The surface that the nanobody covered on 3-oxoacyl-[acyl-carrier-protein] reductase consisted of a largely hydrophobic strand, the loop leading into it and the neighbouring helices. All structures and outcomes described here came from computational prediction, and none was measured in a laboratory.

Target sequence: MTQPADIERVIDGAATSFGGIDILINNVGGSRGGQTWDTSDDDWNLALDLNLFAAIRASRQAIPIMHQRGGGRIINISSIYGREAGGPMTYNVVKAGMNSWSKSLAKQLAPDGILVNVVAPGSILFPGGSWERRQQDNPEFIANFVRTEMPLGRFGHPEEVAAMVVFLASQRGSLMTGACINVDGCQSRSNI

Starting nanobody: QVQLQESGGGLVQPGGSLRLSCAASGFTFSSYNMGWFRQAPGKEREFVAASISLLGITNYADSVKGRFTISTDNAKNTVYLQMNSLNSGDTAVYYCAATSPNIILSGSSGFVLYWGQGTQVTVSS

This is the structural model for those sequences.
Amino acid sequence: MTQPADIERVIDGAATSFGGIDILINNVGGSRGGQTWDTSDDDWNLALDLNLFAAIRASRQAIPIMHQRGGGRIINISSIYGREAGGPMTYNVVKAGMNSWSKSLAKQLAPDGILVNVVAPGSILFPGGSWERRQQDNPEFIANFVRTEMPLGRFGHPEEVAAMVVFLASQRGSLMTGACINVDGCQSRSNI
Amino acid sequence: QVQLQESGGGLVQPGGSLRLSCAASGFTFSSYNMGWFRQAPGKEREFVAASISLLGITNYADSVKGRFTISTDNAKNTVYLQMNSLNSGDTAVYYCAATSPNIILSGSSGFVLYWGQGTQVTVSS
């Protein structure tokens, strides 16, 4: 759950040039709906619509404009839980779908100079986020979680995710397309 | 009703400076990416600069890098463009622009949701 205002606060004052490249960042959605086998169709449809289809619709609107400019960048914020279990079942499906859709889109758009990549964060601590509230509600549980699940001994910070987004959006990321890049301090156990 | 109102344009000699302002009303300023475009006579409107809320960074056209600085004052719902070392190629109508936070204003005017009315900058000896 990364909010635009939270990222903005953390990367204050940095100046970067993108050389006129059009850039779309799909950082949409939130955790919605069910965690169990009996999750309703309505809960499924809501999760898919707010998270996955929102990114697809925004991309569909942006791509013709990027075509006119002869290139562009689309960066989709997914999760390490798009490649392994963790969190609500609907969240896993949405993020796995985002990864798969992003790869297919990258292959289609590469000839047009439109690069598509995924940033897959781990657990990120930010003001007003779910981890901050859980830390306030149950500090011993969170201390144990960090000790056992976070090899760097800490949560990630929004600016650490944003740094990868900036790199991928810039001309320095010109050979990267179709990638899914963890920014998680090795929290994920998946090799893929 | 969303309104963007530019001010600070005018006539300036080569090498001079101007500061443009754009006051926004009718929406929460910090919820948008703000930027500047310009249009010289007989030419297409071109990207100049943007403040990118999501990343907390700024983006500039190559032709203005190092000379122009964009900044924002969220308390006043105002975006600024400080223009230094002006030359005749900078003569244009300058437009304030707003787009959704998911779009980085970088080149295309097609992503702009709201435009200002424009302010004339003329660089003449």
């Amino acid at each position: 759950m990364t909010q635009p205002a939270d990222i903005e606060r953390v990367i204050d004052g940095a100046a970067t040039s993108f050389g006129g490249i059009d850039i779309l960042i799909n950082n949409v959605g939130g955790s919605r709906g069910g965690q169990t086998w009996d999750t309703s169709d309505d809960d499924w449809n809501l999760a898919l619509d707010l998270n996955l289809f929102a990114a697809i619709r925004a991309s569909r609107q942006a791509i013709p404009i990027m075509h006119q400019r002869g290139g562009g960048r689309i960066i989709n914020i997914s999760s390490i839980y798009g490649r392994e279990a963790g969190g609500p079942m609907t969240y896993n499906v949405v993020k796995a779908g985002m990864n798969s859709w992003s790869k297919s889109l990258a292959k289609q758009l590469a000839p047009d100079g439109i690069l598509v990549n995924v940033v897959a964060p781990g657990s990120i601590l930010f003001p007003g986020g779910s981890w901050e509230r859980r830390q306030q509600d149950n500090p011993e549980f969170i201390a144990n979680f960090v000790r056992t699940e976070m090899p760097l001994g800490r949560f990630g910070h929004p600016e650490e995710v944003a740094a990868m987004v900036v790199f991928l959006a810039s001309q320095r990321g010109s050979l990267m397309t179709g990638a899914c890049i963890n920014v998680d301090g090795c929290q994920s156990r998946s090799n893929i | 009703q969303v309104q963007l109102q530019e001010s600070g344009g005018g006539l300036v000699q080569p090498g001079g400076s101007l500061r443009l302002s754009c006051a926004a009303s009718g929406f929460t300023f910090s919820s948008y990416n703000m930027g500047w475009f310009r249009q010289a006579p007989g030419k297409e409107r071109e990207f100049v600069a943007a403040s990118i809320s999501l990343l907390g960074i700024t983006n500039y056209a190559d032709s203005v890098k190092g000379r122009f600085t964009i900044s924002t004052d969220n308390a006043k719902n105002t975006v600024y463009l400080q223009m230094n070392s002006l030359n005749s190629g900078d003569t244009a109508v300058y437009y304030c622009a707003a787009t959704s936070p998911n779009i980085i204003l970088s080149g295309s005017s097609g992503f702009v949701l709201y435009w200002g009315q424009g302010t004339q900058v003329t660089v003449s000896s």

Residues are numbered sequentially along each chain, without an antibody numbering scheme. In the starting design, CDR3 ran along target strand D22–I25, with binder N102 and I104 making backbone hydrogen bonds to I25 and I23. Binder F111 lay against target D22, A62 and I65, while L54, L55 and I57 of CDR2 covered a hydrophobic patch formed by target F18, I25, A162, V165 and V166.

## Variant 1: S106P

In CDR3, S106 hydrogen-bonded to the backbone of target I21. Replacing it with proline greatly reduced predicted binding, and the complex could not be modelled reliably. Proline lacks both a hydroxyl and a backbone NH, and its ring may have distorted the loop.

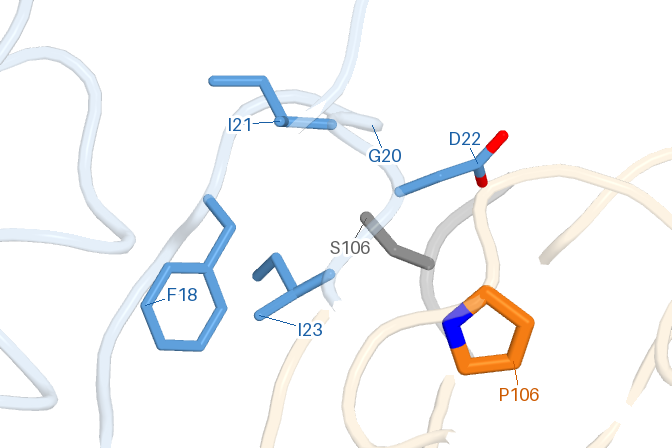
S106P overlaid on the earlier design's pose near target G20, I21 and D22, with the old side chain gray, the new one orange and target residues blue. These views use one predicted model apiece and draw its polar contacts as dashes; the text counts only contacts that most of the models share.

## Variant 2: L54I/G110L

L54 of CDR2 rested on target I25, and G110 of CDR3 only grazed target I65. The double variant was predicted to bind far more weakly and had no dependable pose. Either the altered branching at 54 or the bulk at 110 could have been responsible.

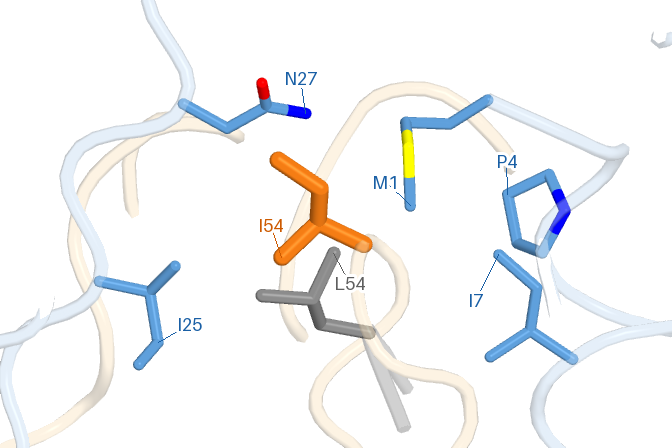
L54I near target I7, I25 and N27.

## Variant 3: G107L

Binder G107 lay at the margin of target G20, D22 and R69. With leucine there, the design was inferior by the score, and its placement became uncertain. Glycine may have supplied a backbone shape or a close approach that leucine could not.

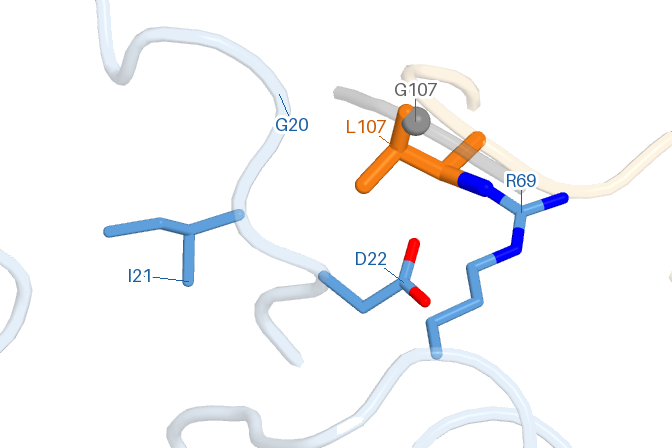
G107L beside target G20, D22 and R69.

## Variant 4: T58A

T58 of CDR2 made only glancing contact with target T16. Shortening it to alanine improved predicted binding, and this variant became the running best. The alanine merely brushed target D12, but binder S106 now packed against target G20 and made a backbone hydrogen bond to D22. The benefit may therefore have come from a small reseating of the nanobody.

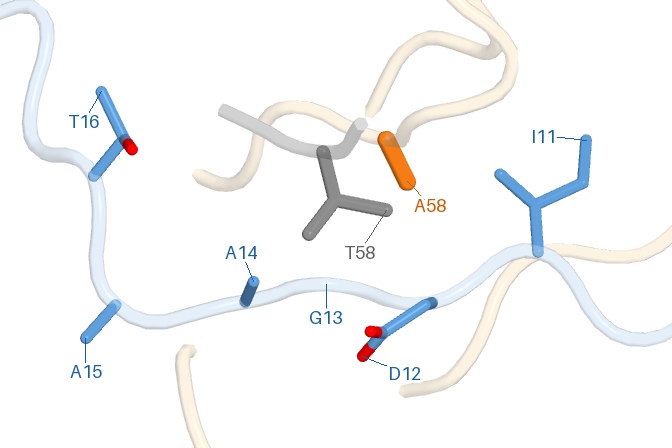
T58A beside target D12, A14, A15 and T16.

## Variant 5: S106D

Binder S106 now nestled against target G20 and I21, bonding to their backbones and to D22. Aspartate was expected to reduce affinity sharply, and no credible pose emerged. A carboxylate cannot donate hydrogen bonds as serine does, and nearby D22 probably repelled it.

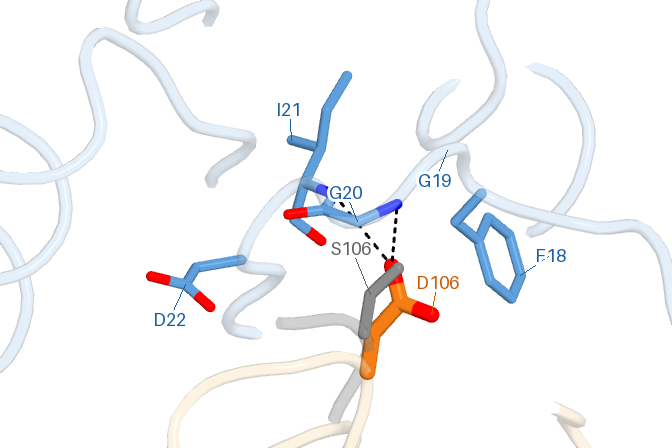
S106D near target G20, I21 and D22.

## Variant 6: N102V/S106G/G107Y

Binder N102 paired with the backbone of target I25, S106 held the G20–D22 stretch, and the backbone of G107 bonded to D22. The triple variant was far inferior by the score and could not be placed with confidence. Given the result with leucine, tyrosine at 107 was a plausible cause, although it was not tested alone.

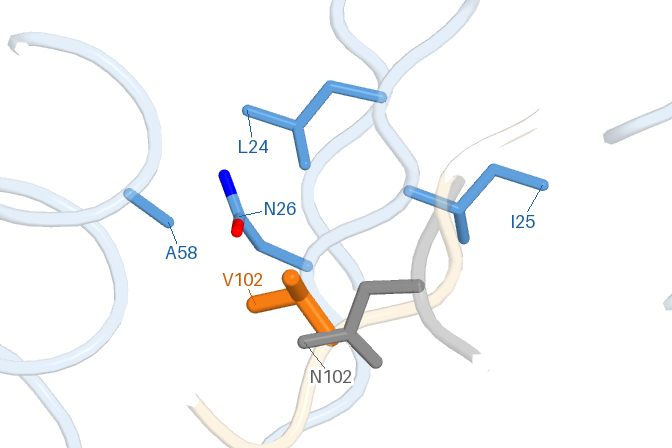
N102V beside target L24, I25 and N26.

## Variant 7: N102S/S106G

This variant altered the residue paired with target I25 and again removed the serine lying against target G20 and I21. It was predicted to bind more tightly, and both substitutions were carried forward. S102 kept the backbone pairing and added a side-chain hydrogen bond to the I25 backbone. G106 retained only the bond to D22, and binder L54 lost its contact with I25. The added bond or a more pliable loop may have outweighed these losses. Evidently the hydroxyl at 106 was dispensable in this setting.

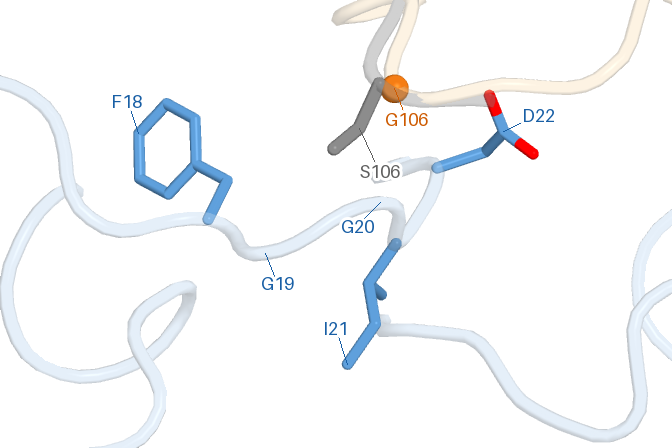
S106G near target G20, I21 and D22.

## Variant 8: S109G

S109 of CDR3 had no persistent contact with the target. Predicted binding was essentially unchanged with glycine, so the running best kept its serine. The glycine likewise made no lasting contact, and although binder I57 slipped off target F18, position 109 appeared to matter little.

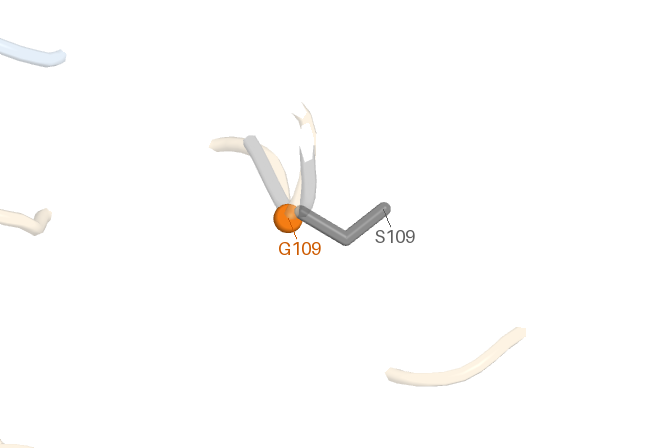
S109G, with no target residue close enough to be drawn.

## Variant 9: S100D/S102Q/L105A

In CDR3, S100 had no steady partner, S102 bonded twice to target I25, and L105 skimmed target D22. Together the substitutions were expected to reduce affinity greatly. Q102 kept only the backbone pairing, and neither D100 nor A105 engaged the target. Binder F47 and L54 gained contacts, but I104 left target F18, F111 left M66 and G106 lost its bond to D22, suggesting a poorer seating of CDR3.

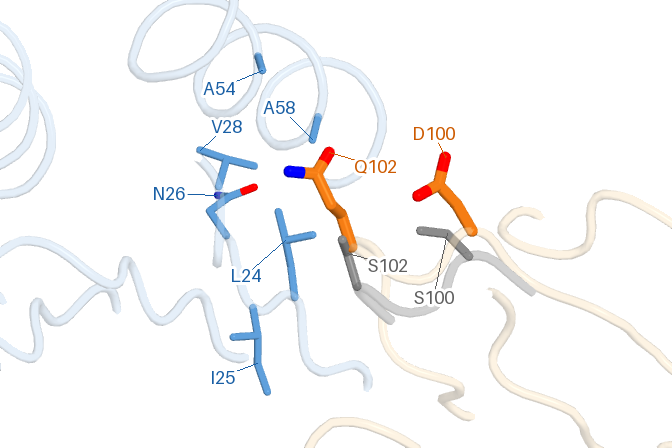
S102Q and S100D near target L24, I25 and N26.

## Variant 10: I104F/G107F/G110S

Binder I104 packed on target F18, I23 and I25 and paired with the I23 backbone, while G107 bonded to D22 and G110 lightly touched I65. Predicted binding fell steeply, leaving no trustworthy pose. Either new aromatic ring might have crowded the interface, but the effects of the three changes could not be separated.

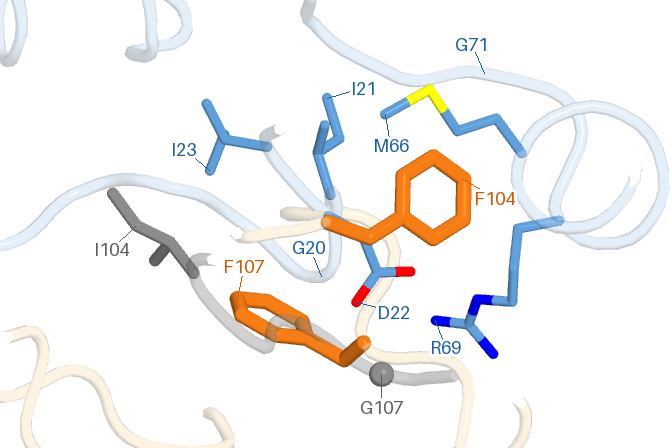
I104F and G107F overlaid on the earlier design's pose near target G20, D22, I23 and R69.

## Variant 11: G107N

Asparagine replaced the glycine whose backbone bonded to target D22. The variant was predicted to bind much more weakly. N107 nevertheless packed against and hydrogen-bonded to target G20 and R69, and binder F47 and N59 also gained contacts. However, the bond from 107 to D22 disappeared, as did the packing of binder I104 on target F18. As with leucine, a side chain here probably disturbed the loop, and the extra contacts did not compensate.

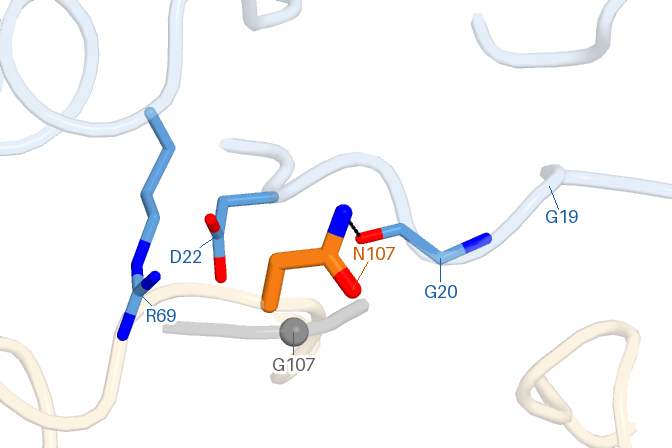
G107N beside target G20, D22 and R69.

## Variant 12: G56Y/S102D/S108T

G56 of CDR2 grazed target I11, S102 bonded twice to I25, and S108 lay against R69 with its backbone bonded to D22. The combination proved far inferior by the score. Y56 reached target R9 and E159, T108 added packing on D22, and L54 regained I25, but D102 lacked serine's side-chain bond. That loss, or a charge beside the hydrophobic strand, may have contributed, though no substitution was isolated.

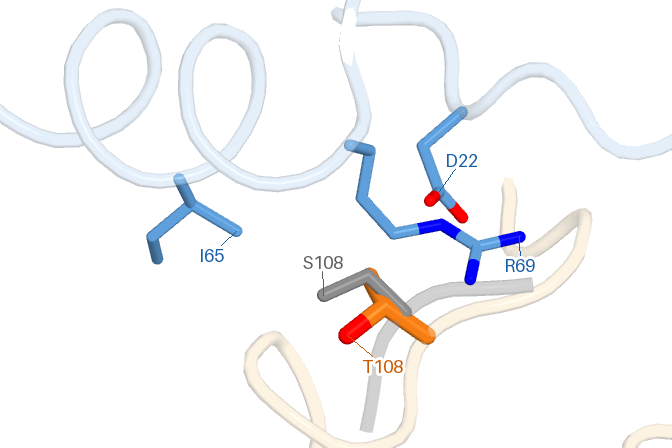
S108T near target D22, I65 and R69.

## Variant 13: S53R/P101I/L105A

Neither S53 of CDR2 nor P101 of CDR3 consistently touched the target, and L105 only skimmed target D22. These substitutions were expected to enhance affinity, and all three entered the running best. The new side chains added no firm contacts. Instead, binder L54 packed on target I25 and N27, binder A58 paired with the backbone of target A14, and framework contacts with target E8 and R9 were lost. The effect was probably indirect, through loop shape, and could not be assigned to one substitution.

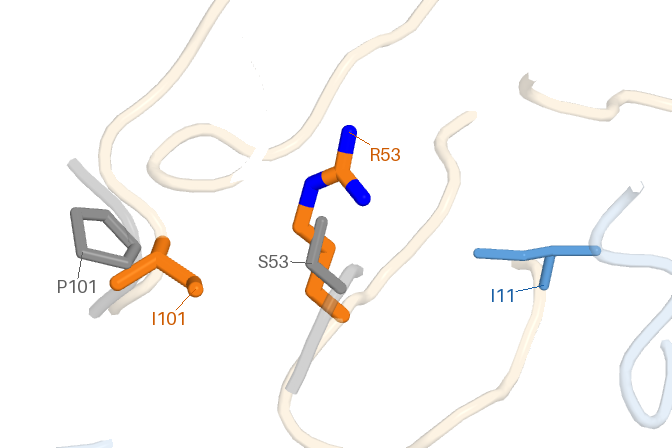
S53R and P101I, shown with target I11.

## Variant 14: S108L/G110L

Binder S108 contacted target D22 and R69, and G110 sat just within reach of I65. With leucine at both positions, predicted binding was severely reduced and no convincing pose remained. This part of CDR3 may have had little room for bulk. G110L had also featured in variant 2, with a similar result, but was never tested alone.

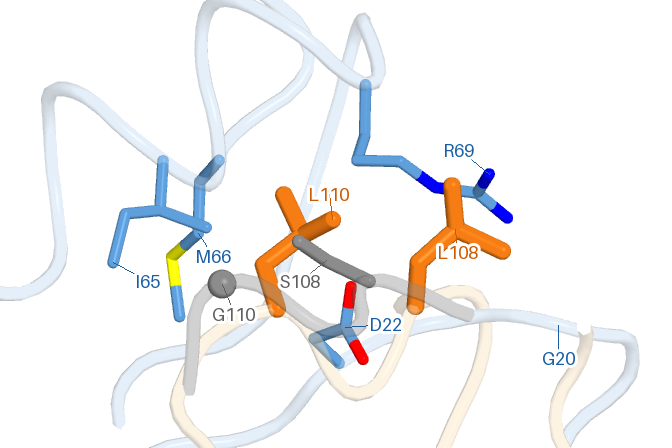
S108L and G110L overlaid on the earlier design's pose near target D22, I65 and R69.

## Variant 15: S100D/S102Q/S109G

Binder S100 and S109 had no stable target contacts, whereas S102 bonded twice to target I25. This variant was predicted to bind more weakly than the running best. Q102 preserved both bonds and added one to target N26, while D100 and G109 remained unengaged, so the contacts did not explain the decline. Because S109G had earlier been neutral, the S100D/S102Q pair shared with variant 9 was the likelier cause.

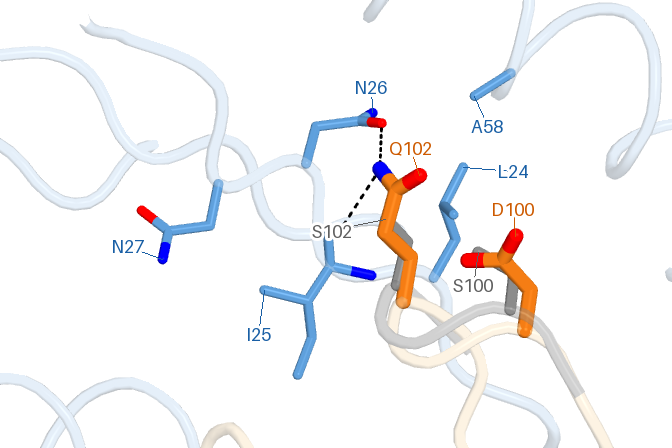
S102Q and S100D near target I25, N26 and N27.

## The resulting design

The best design overall was variant 13, which carried S53R/T58A/P101I/N102S/L105A/S106G. It had a confidently modelled interface and was predicted to bind far more tightly than the starting nanobody.

Final nanobody: QVQLQESGGGLVQPGGSLRLSCAASGFTFSSYNMGWFRQAPGKEREFVAASIRLLGIANYADSVKGRFTISTDNAKNTVYLQMNSLNSGDTAVYYCAATSISIIAGGSSGFVLYWGQGTQVTVSS

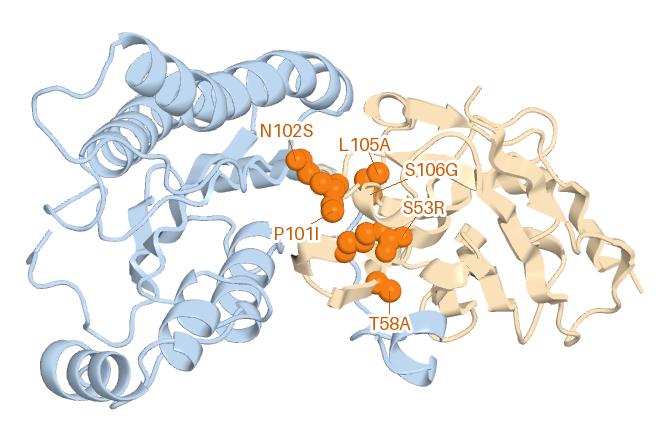
The final complex, with the target pale blue, the binder pale orange and side chains that differ from the start shown as orange spheres.

The predictions favored a binder that paired its backbone with target strand D22–I25 through positions 102 and 104 and bonded to D22 through the backbone of 106–108. Around this core, the best design kept hydrophobic side chains: I103 on target L24, I104 on F18, I23 and I25, F111 on A62, I65 and M66, and L54, L55 and I57 over the patch spanning F18, I25, A162 and V165. Binder residues 58–60, with a small alanine at 58, followed target loop A14–F18, supported by framework D62 and K65.

Elsewhere, the predictions favored small residues: serine at 102 and 108, glycine or serine at 106, and glycine at 107 and 110. They argued most clearly against proline or aspartate at 106 and against giving 107 a side chain. Bulk at 104, 108 or 110 and the S100D/S102Q pair were also disfavored, although only in combinations. Preserving the fit of CDR3 along the strand appeared to matter more than adding contacts.